A phenylalanine near the end of the target chain stands out at this site, with side chains from both a strand and a helix of the starting binder gathered around it. The target is an SGNH hydrolase-type esterase domain-containing protein, and the binder is a 71-residue minibinder. All structures and binding outcomes here come from computation, and none has been measured.

Target sequence: MAADLIDVYDQIVVRAQAHGIRVHGATLTPFGGNTGYDAPAREATRQTVNTWIRTSGRFDAVLDFDRVARDPQVPSRLLPAYDVGDHLHLSPAGYRALADSVPASVFRR

Starting binder: MKLILLLFRLSDGAYILLIIPIPDDDDDDIIDDPNFQVFVKGLKKILDEYNKKDDDDDDKSIQAIPGLVQA

Predicted starting complex, target first:
Amino acid sequence: MAADLIDVYDQIVVRAQAHGIRVHGATLTPFGGNTGYDAPAREATRQTVNTWIRTSGRFDAVLDFDRVARDPQVPSRLLPAYDVGDHLHLSPAGYRALADSVPASVFRR
Amino acid sequence: MKLILLLFRLSDGAYILLIIPIPDDDDDDIIDDPNFQVFVKGLKKILDEYNKKDDDDDDKSIQAIPGLVQA
Repeated sequence: MAADLIDVYDQIVVRAQAHGIRVHGATLTPFGGNTGYDAPAREATRQTVNTWIRTSGRFDAVLDFDRVARDPQVPSRLLPAYDVGDHLHLSPAGYRALADSVPASVFRR
Repeated sequence: MKLILLLFRLSDGAYILLIIPIPDDDDDDIIDDPNFQVFVKGLKKILDEYNKKDDDDDDKSIQAIPGLVQA
């Protein structure tokens, strides 16, 4: 699971960079508590992929949306204000917070 | 898990690709989600600030390409 996702990331990055495109990666926001999607294996995959996104050195910038959106008391869950109520989909305030977290320097280079 | 690819074209002709992972929780097309569009609009505002003036083609500066990735 995680290895297959990482392979897809690698292929996208390699191809984009071969065309001179700078590539930025965003971490995956939490979904803990969502009845239809939350599972230990999916949470483990999210943690593995996010760690790789943060540490791989493949991206010109890492947009750590997981950190922005997560509840620091329960990091596997969205902050309540950023949650539409199902623990998976972000509210308008959540998406605004993600956008606001993107430094303008991402677009300068 | 799905990957959303946002391709930004800068005023100097350079391109930036942002890769956003999202849960593949069913039938919803996140590109059409009004809440996700708040995010896209927020990014466009930052890009407009960077590009400054000649922003007549700003809506062509962002292209979203949904990708299918099975985890």

That phenylalanine is the target's F107. Nearby, the binder's second strand pairs with the target strand running from R22 to A26, while the binder's helix lies along the target's Y95, L98 and A99. Each step makes one or more replacements in the binder and is judged against the parent sequence, the best design up to that point.

Problem: Categorise I19L/P21I by predicted effect: affinity-enhancing, affinity-reducing or affinity-neutral.

Solution: Affinity-neutral in the model, so the parent sequence stays. Both positions lie on the binder's second strand. Leucine at 19 keeps isoleucine's contacts with the target's Y9, I12 and V23, and its backbone hydrogen bonds to H24 and A26. Isoleucine at 21 still meets the target's L28 but trades A26 for Y9. These exchanges preserve hydrophobic character, which probably explains the tolerance.

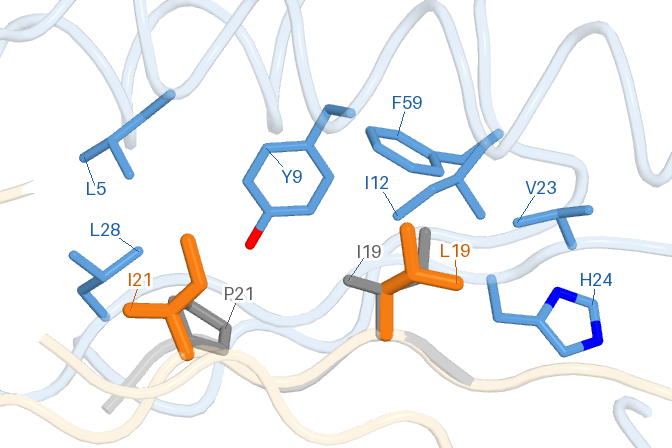
I19L/P21I near the target's Y9, I12, V23 and L28, with old side chains in gray, new ones in orange and target residues in blue. Here and below, any dashes link polar atoms that lie close in one sampled model; the text follows the consensus of the predictions, so the two can differ.

Problem: What verdict would you give I20V/Y50F for predicted binding to the target?

Solution: Neutral; predicted binding is flat, and neither replacement is kept. On the strand, binder residue 20 only grazes the target's A26 as either isoleucine or valine. On the helix, phenylalanine at 50 retains tyrosine's contacts with the target's F107 and R108 and adds A104. The tyrosine hydroxyl appears dispensable.

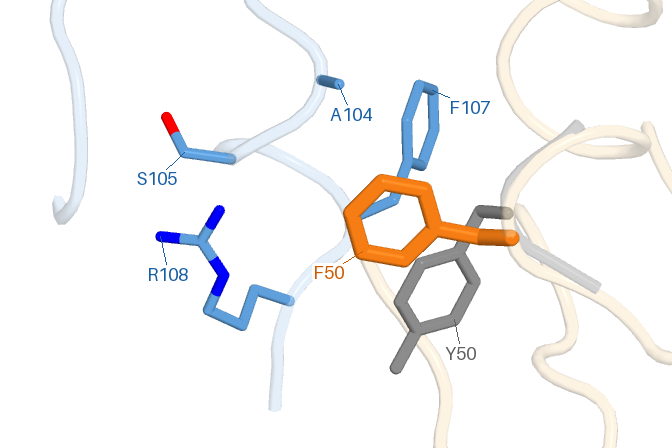
Y50F beside the target's A104, F107 and R108.

Problem: Is predicted binding diminished in the F39V/L43R variant?

Solution: Yes, it is predicted to be greatly diminished, and the variant is dropped. In the parent sequence, the helix residue F39 nestles among the target's F65, Y95, L98 and A99, while L43 rests against A99 and V102. The variant cannot be placed reliably, so its contacts are unknown. Valine may underfill this hydrophobic patch and arginine may bring charge into it, but their effects cannot be separated.

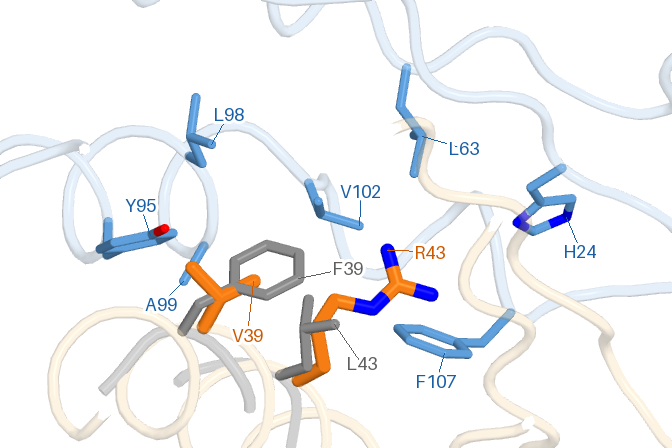
F39V/L43R with the target's Y95, L98, A99 and V102.

Problem: Would the model prefer I19Q/F39R over the parent sequence for engaging the target?

Solution: No, the parent sequence is predicted to bind better and remains in place. Again there is no trustworthy arrangement to inspect. Glutamine puts an amide where binder I19 meets the target's Y9, I12 and V23, and arginine puts a charge where F39 sits. Burying polar groups without partners is costly, so either could be responsible.

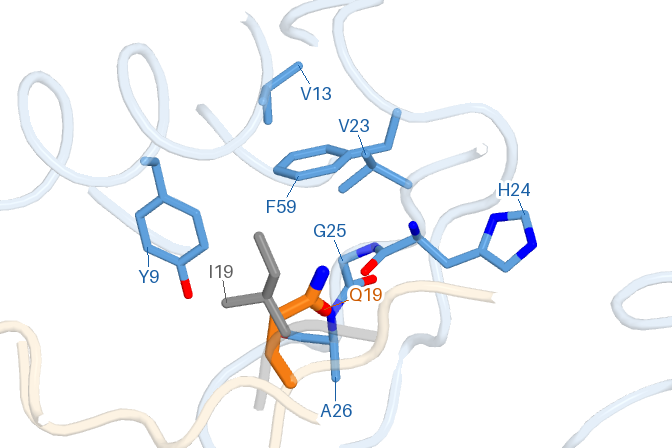
I19Q overlaid on the earlier design's pose, near the target's Y9, V23, H24 and A26.

Problem: Is F8Y/Y15F predicted to be affinity-enhancing, affinity-reducing or affinity-neutral?

Solution: Affinity-neutral by prediction, leaving the parent sequence unchanged. Binder residue 8, on the first strand, still touches the target's F107. Residue 15, on the second, keeps its contact with the target's I21 and its backbone hydrogen bond to R22. Both rings survive, and gaining or losing a hydroxyl seems to matter little.

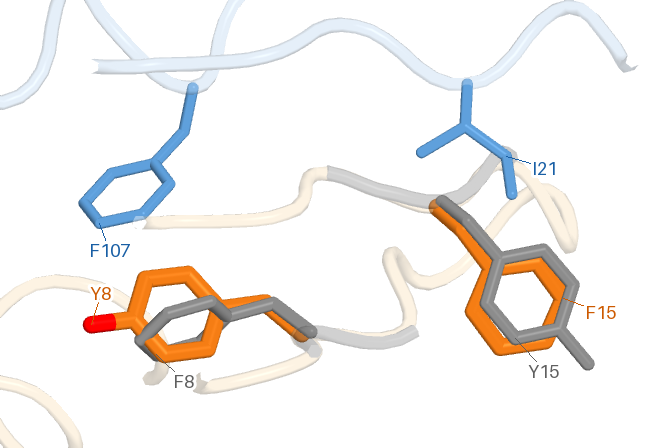
F8Y/Y15F with the target's F107 and I21.

Problem: What verdict would you give L3G/N35Q?

Solution: Unfavourable; predicted binding goes down, and the pair is discarded. Glycine removes the side chain with which the binder's first strand meets the target's Y9. On the helix, N35 hydrogen-bonds to the backbone of the target's L90. The longer glutamine loses that bond and the contact with S91, though it keeps P92 and Y95. The lost packing, the lost bond or both may account for the decline.

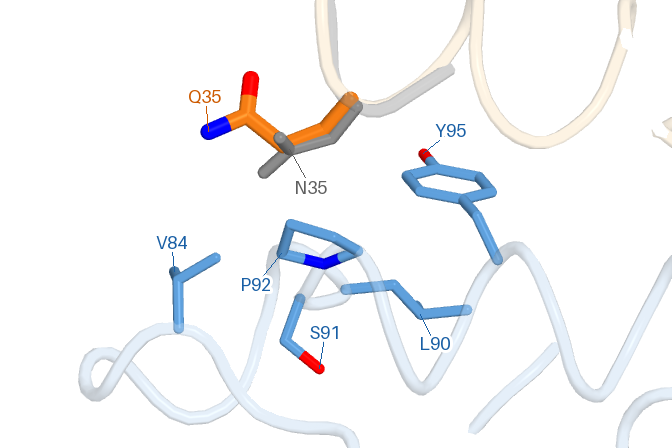
N35Q beside the target's L90, S91, P92 and Y95.

Problem: Does I22S/F39M diminish predicted binding?

Solution: No, predicted binding is undiminished, though no better, so the parent sequence stands. Binder I22, on the second strand, only brushes the target's L28, leaving serine little to lose. Methionine at 39 reaches the same target residues as phenylalanine: F65, Y95, L98 and A99. This suggests that a sizeable nonpolar side chain can serve here without being aromatic.

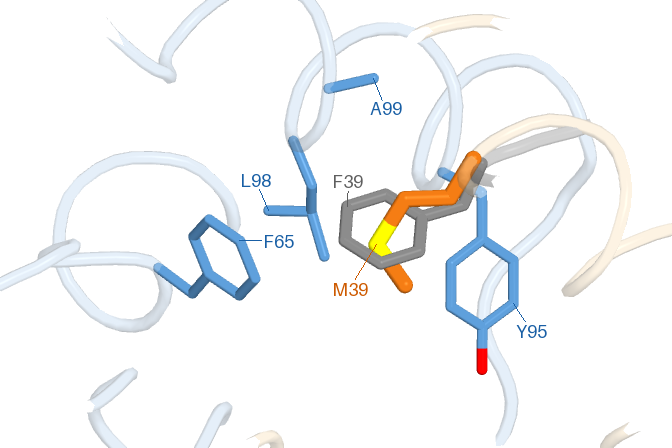
F39M among the target's F65, Y95, L98 and A99.

Problem: Would L5R/D25P be preferred over the parent sequence?

Solution: Yes, it is predicted to bind better and becomes the parent sequence. On the binder's first strand, arginine at 5 keeps leucine's contact with the target's I12, plausibly through its aliphatic stem. In the loop after the second strand, D25 touches the target's L88 and hydrogen-bonds to H89; proline gives these up and lies against Y37. Binder P23 also gains the target's F31. Proline may steady the loop, but neither replacement is tested alone.

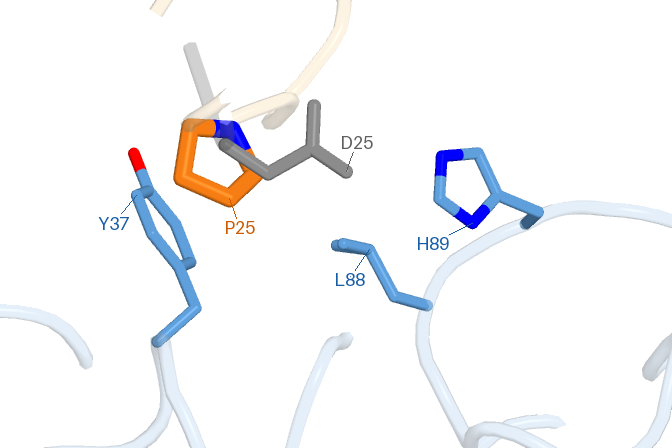
D25P near the target's Y37, L88 and H89.

Problem: Categorise L17I/F39Y as enhancing, reducing or neutral for predicted affinity.

Solution: Affinity-reducing in the model, so it is set aside. Isoleucine at binder position 17 preserves the backbone bonds to the target's R22 and H24 and the contact with V23, and adds I21. Tyrosine at 39 has the same neighbours as phenylalanine. The contacts therefore do not explain the drop. A hydroxyl may be unwelcome in the nonpolar patch, or isoleucine's branching may fit less well.

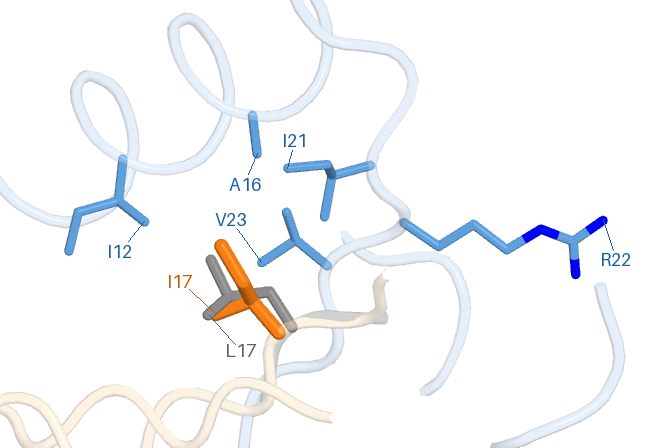
L17I beside the target's I21, R22 and V23.

Problem: What verdict would you give Y50V?

Solution: Favourable; predicted binding goes up, and V50 joins the parent sequence. Valine on the binder's helix keeps the target's F107 and R108 and adds A104. Elsewhere, binder L43 now reaches the target's F107, and binder A14 reaches R109. Phenylalanine also added A104 with no net benefit in its variant, so that contact is unlikely to be the whole reason. A smaller side chain may let the helix settle more snugly.

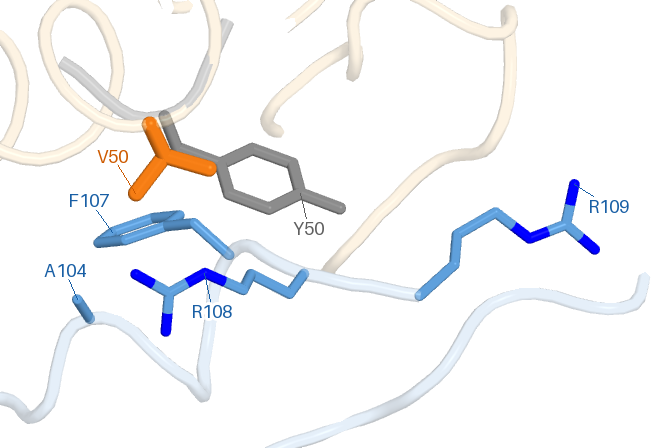
Y50V with the target's A104, F107, R108 and R109.

Problem: Is predicted binding diminished in the L18G/F36Y variant?

Solution: Yes, the model finds it diminished, and the parent sequence is retained. L18, on the binder's second strand, lies against the target's H24 and L63, whereas glycine only skims H24. On the helix, residue 36 meets the target's Y95 with either ring. Glycine is the likelier cause, since it removes packing and tends to loosen strands, though this step does not isolate it.

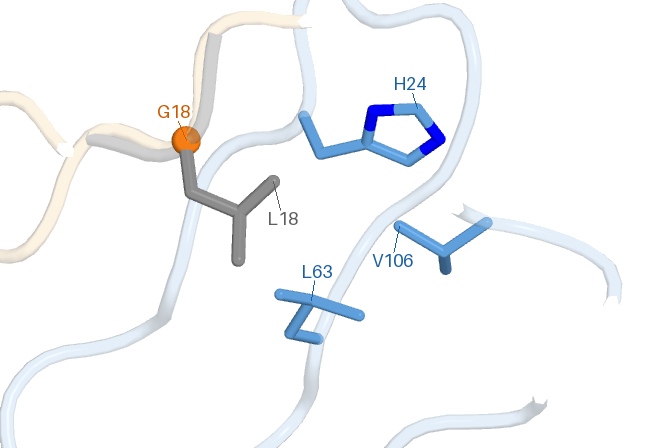
L18G near the target's H24, L63 and V106.

Problem: Would E49D/A71L be preferred over the parent sequence for engaging the target?

Solution: Yes, it is expected to bind better, and both replacements are carried forward. Binder residue 49, on the helix, makes no lasting contact before or after. At the binder's C-terminus, A71 is likewise unengaged, but leucine settles among the target's L28, F31, Y37, R42 and T45, with a backbone hydrogen bond to R42. A salt bridge from binder D12 to the target's R109 is lost. The new hydrophobic anchor probably drives the gain, although a contribution from E49D cannot be excluded.

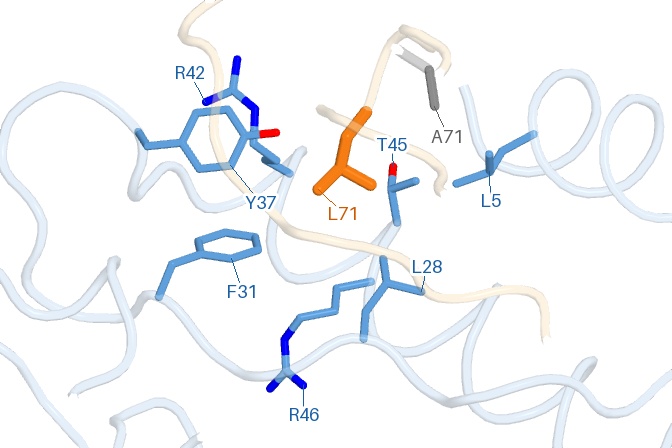
A71L among the target's L28, F31, Y37, R42 and T45, with the old binder overlaid on the new pose.

Problem: Is D32K predicted to be affinity-enhancing, affinity-reducing or affinity-neutral?

Solution: Affinity-neutral, as computed, and it is not adopted. This binder loop position stays clear of the target as aspartate or lysine, which is probably why reversing its charge matters so little.

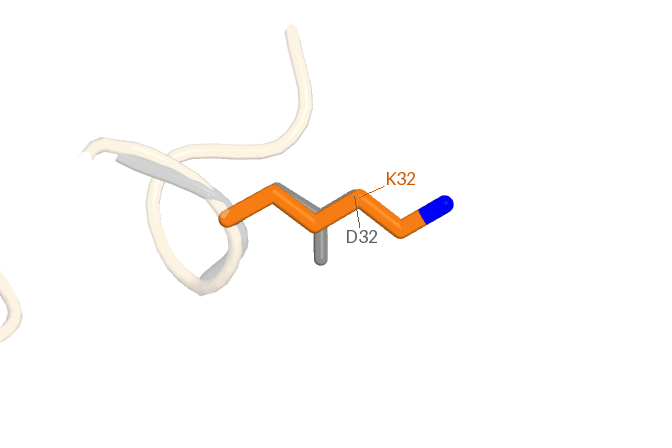
D32K, with no target residue near enough to draw.

Problem: What verdict would you give S11P/D24V?

Solution: Neutral; predicted binding is level, so the parent sequence continues. Both positions lie in binder loops, and residue 11 engages the target in neither form. Valine at 24 exchanges aspartate's hydrogen bond to the target's H89 for a nonpolar contact with L88. Elsewhere, binder D12 regains its salt bridge to the target's R109, while V50 loses F107. The gains and losses may roughly cancel.

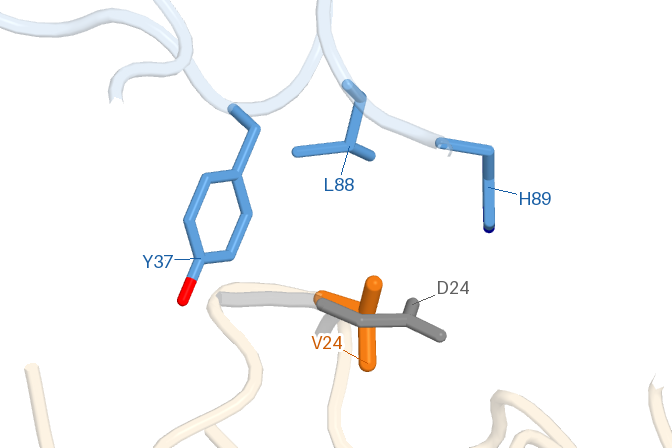
D24V beside the target's Y37, L88 and H89.

Problem: Does D28E diminish predicted binding?

Solution: Yes, predicted binding is diminished, and D28 stays. Neither acid at this binder loop position holds a contact with the target, so direct interactions offer no explanation. Binder L71 does lose its backbone hydrogen bond to the target's R42, which hints at an indirect effect.

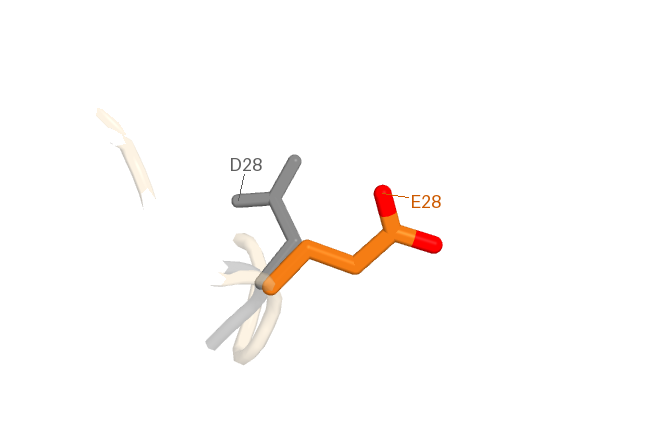
D28E, with no target residue within drawing range.

Problem: Would D28E/K53E be preferred over the parent sequence?

Solution: No, the parent sequence is predicted to bind better and is kept. Neither loop position engages the target, before or after. Binder I20, V50 and L71 lose the target's F65, R108 and L28 respectively, while a few contacts appear elsewhere. L71 keeps its hydrogen bond this time, so losing that bond cannot explain both D28E results. Aspartate may better suit the loop's shape, but the cause remains uncertain.

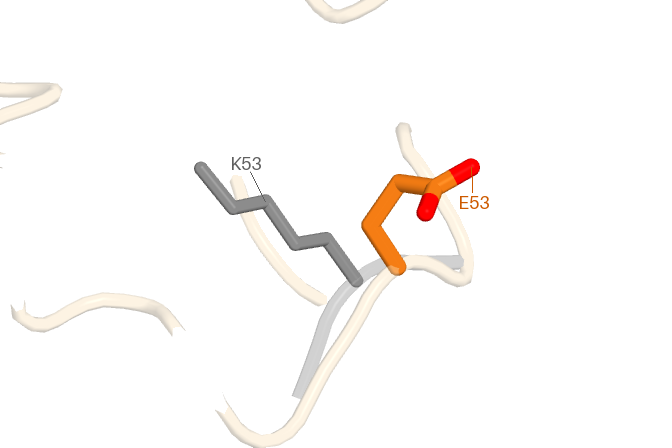
K53E, with no target residue close enough to show.

The best design overall carries L5R/D25P/E49D/Y50V/A71L. It is predicted to bind far better than the starting binder, and its interface is modelled with confidence.

Final binder: MKLIRLLFRLSDGAYILLIIPIPDPDDDDIIDDPNFQVFVKGLKKILDDVNKKDDDDDDKSIQAIPGLVQL

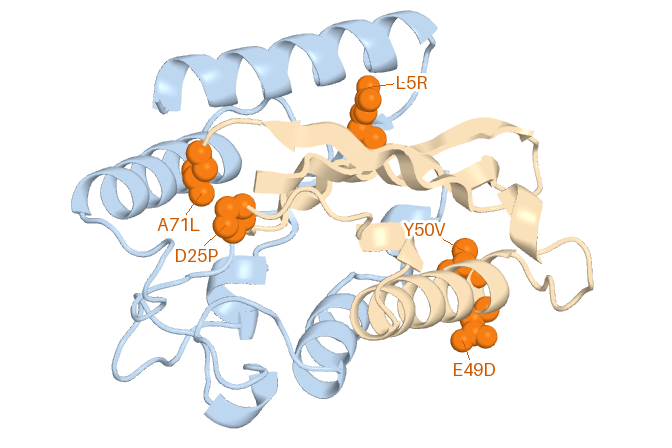
The whole final complex, with the target in pale blue, the binder in pale orange and side chains that differ from the start as orange spheres.

For this target, the predictions favour a paired strand flanked by hydrophobic anchors. Binder residues 17 and 19 supply backbone hydrogen bonds to the target's R22, H24 and A26, with leucine retained at 17 and 18, and isoleucine or leucine at 19. On the helix, they favour asparagine at 35 for the target's L90 backbone, phenylalanine or methionine at 39 for the patch around F65 and Y95, and leucine at 43. The target's F107 is best served by nonpolar neighbours, including a compact valine at binder position 50. The preferred design also has arginine at 5, proline at 25 and a terminal leucine reaching the target's L28, F31 and Y37, each of which arrives with a second replacement.

The predictions disfavour variants with glycine at binder positions 3 or 18, glutamine at 19 or 35, arginine at 43, or a small or polar side chain at 39, although all of these come from paired replacements. They also disfavour glutamate at 28, even though that position makes no direct contact with the target.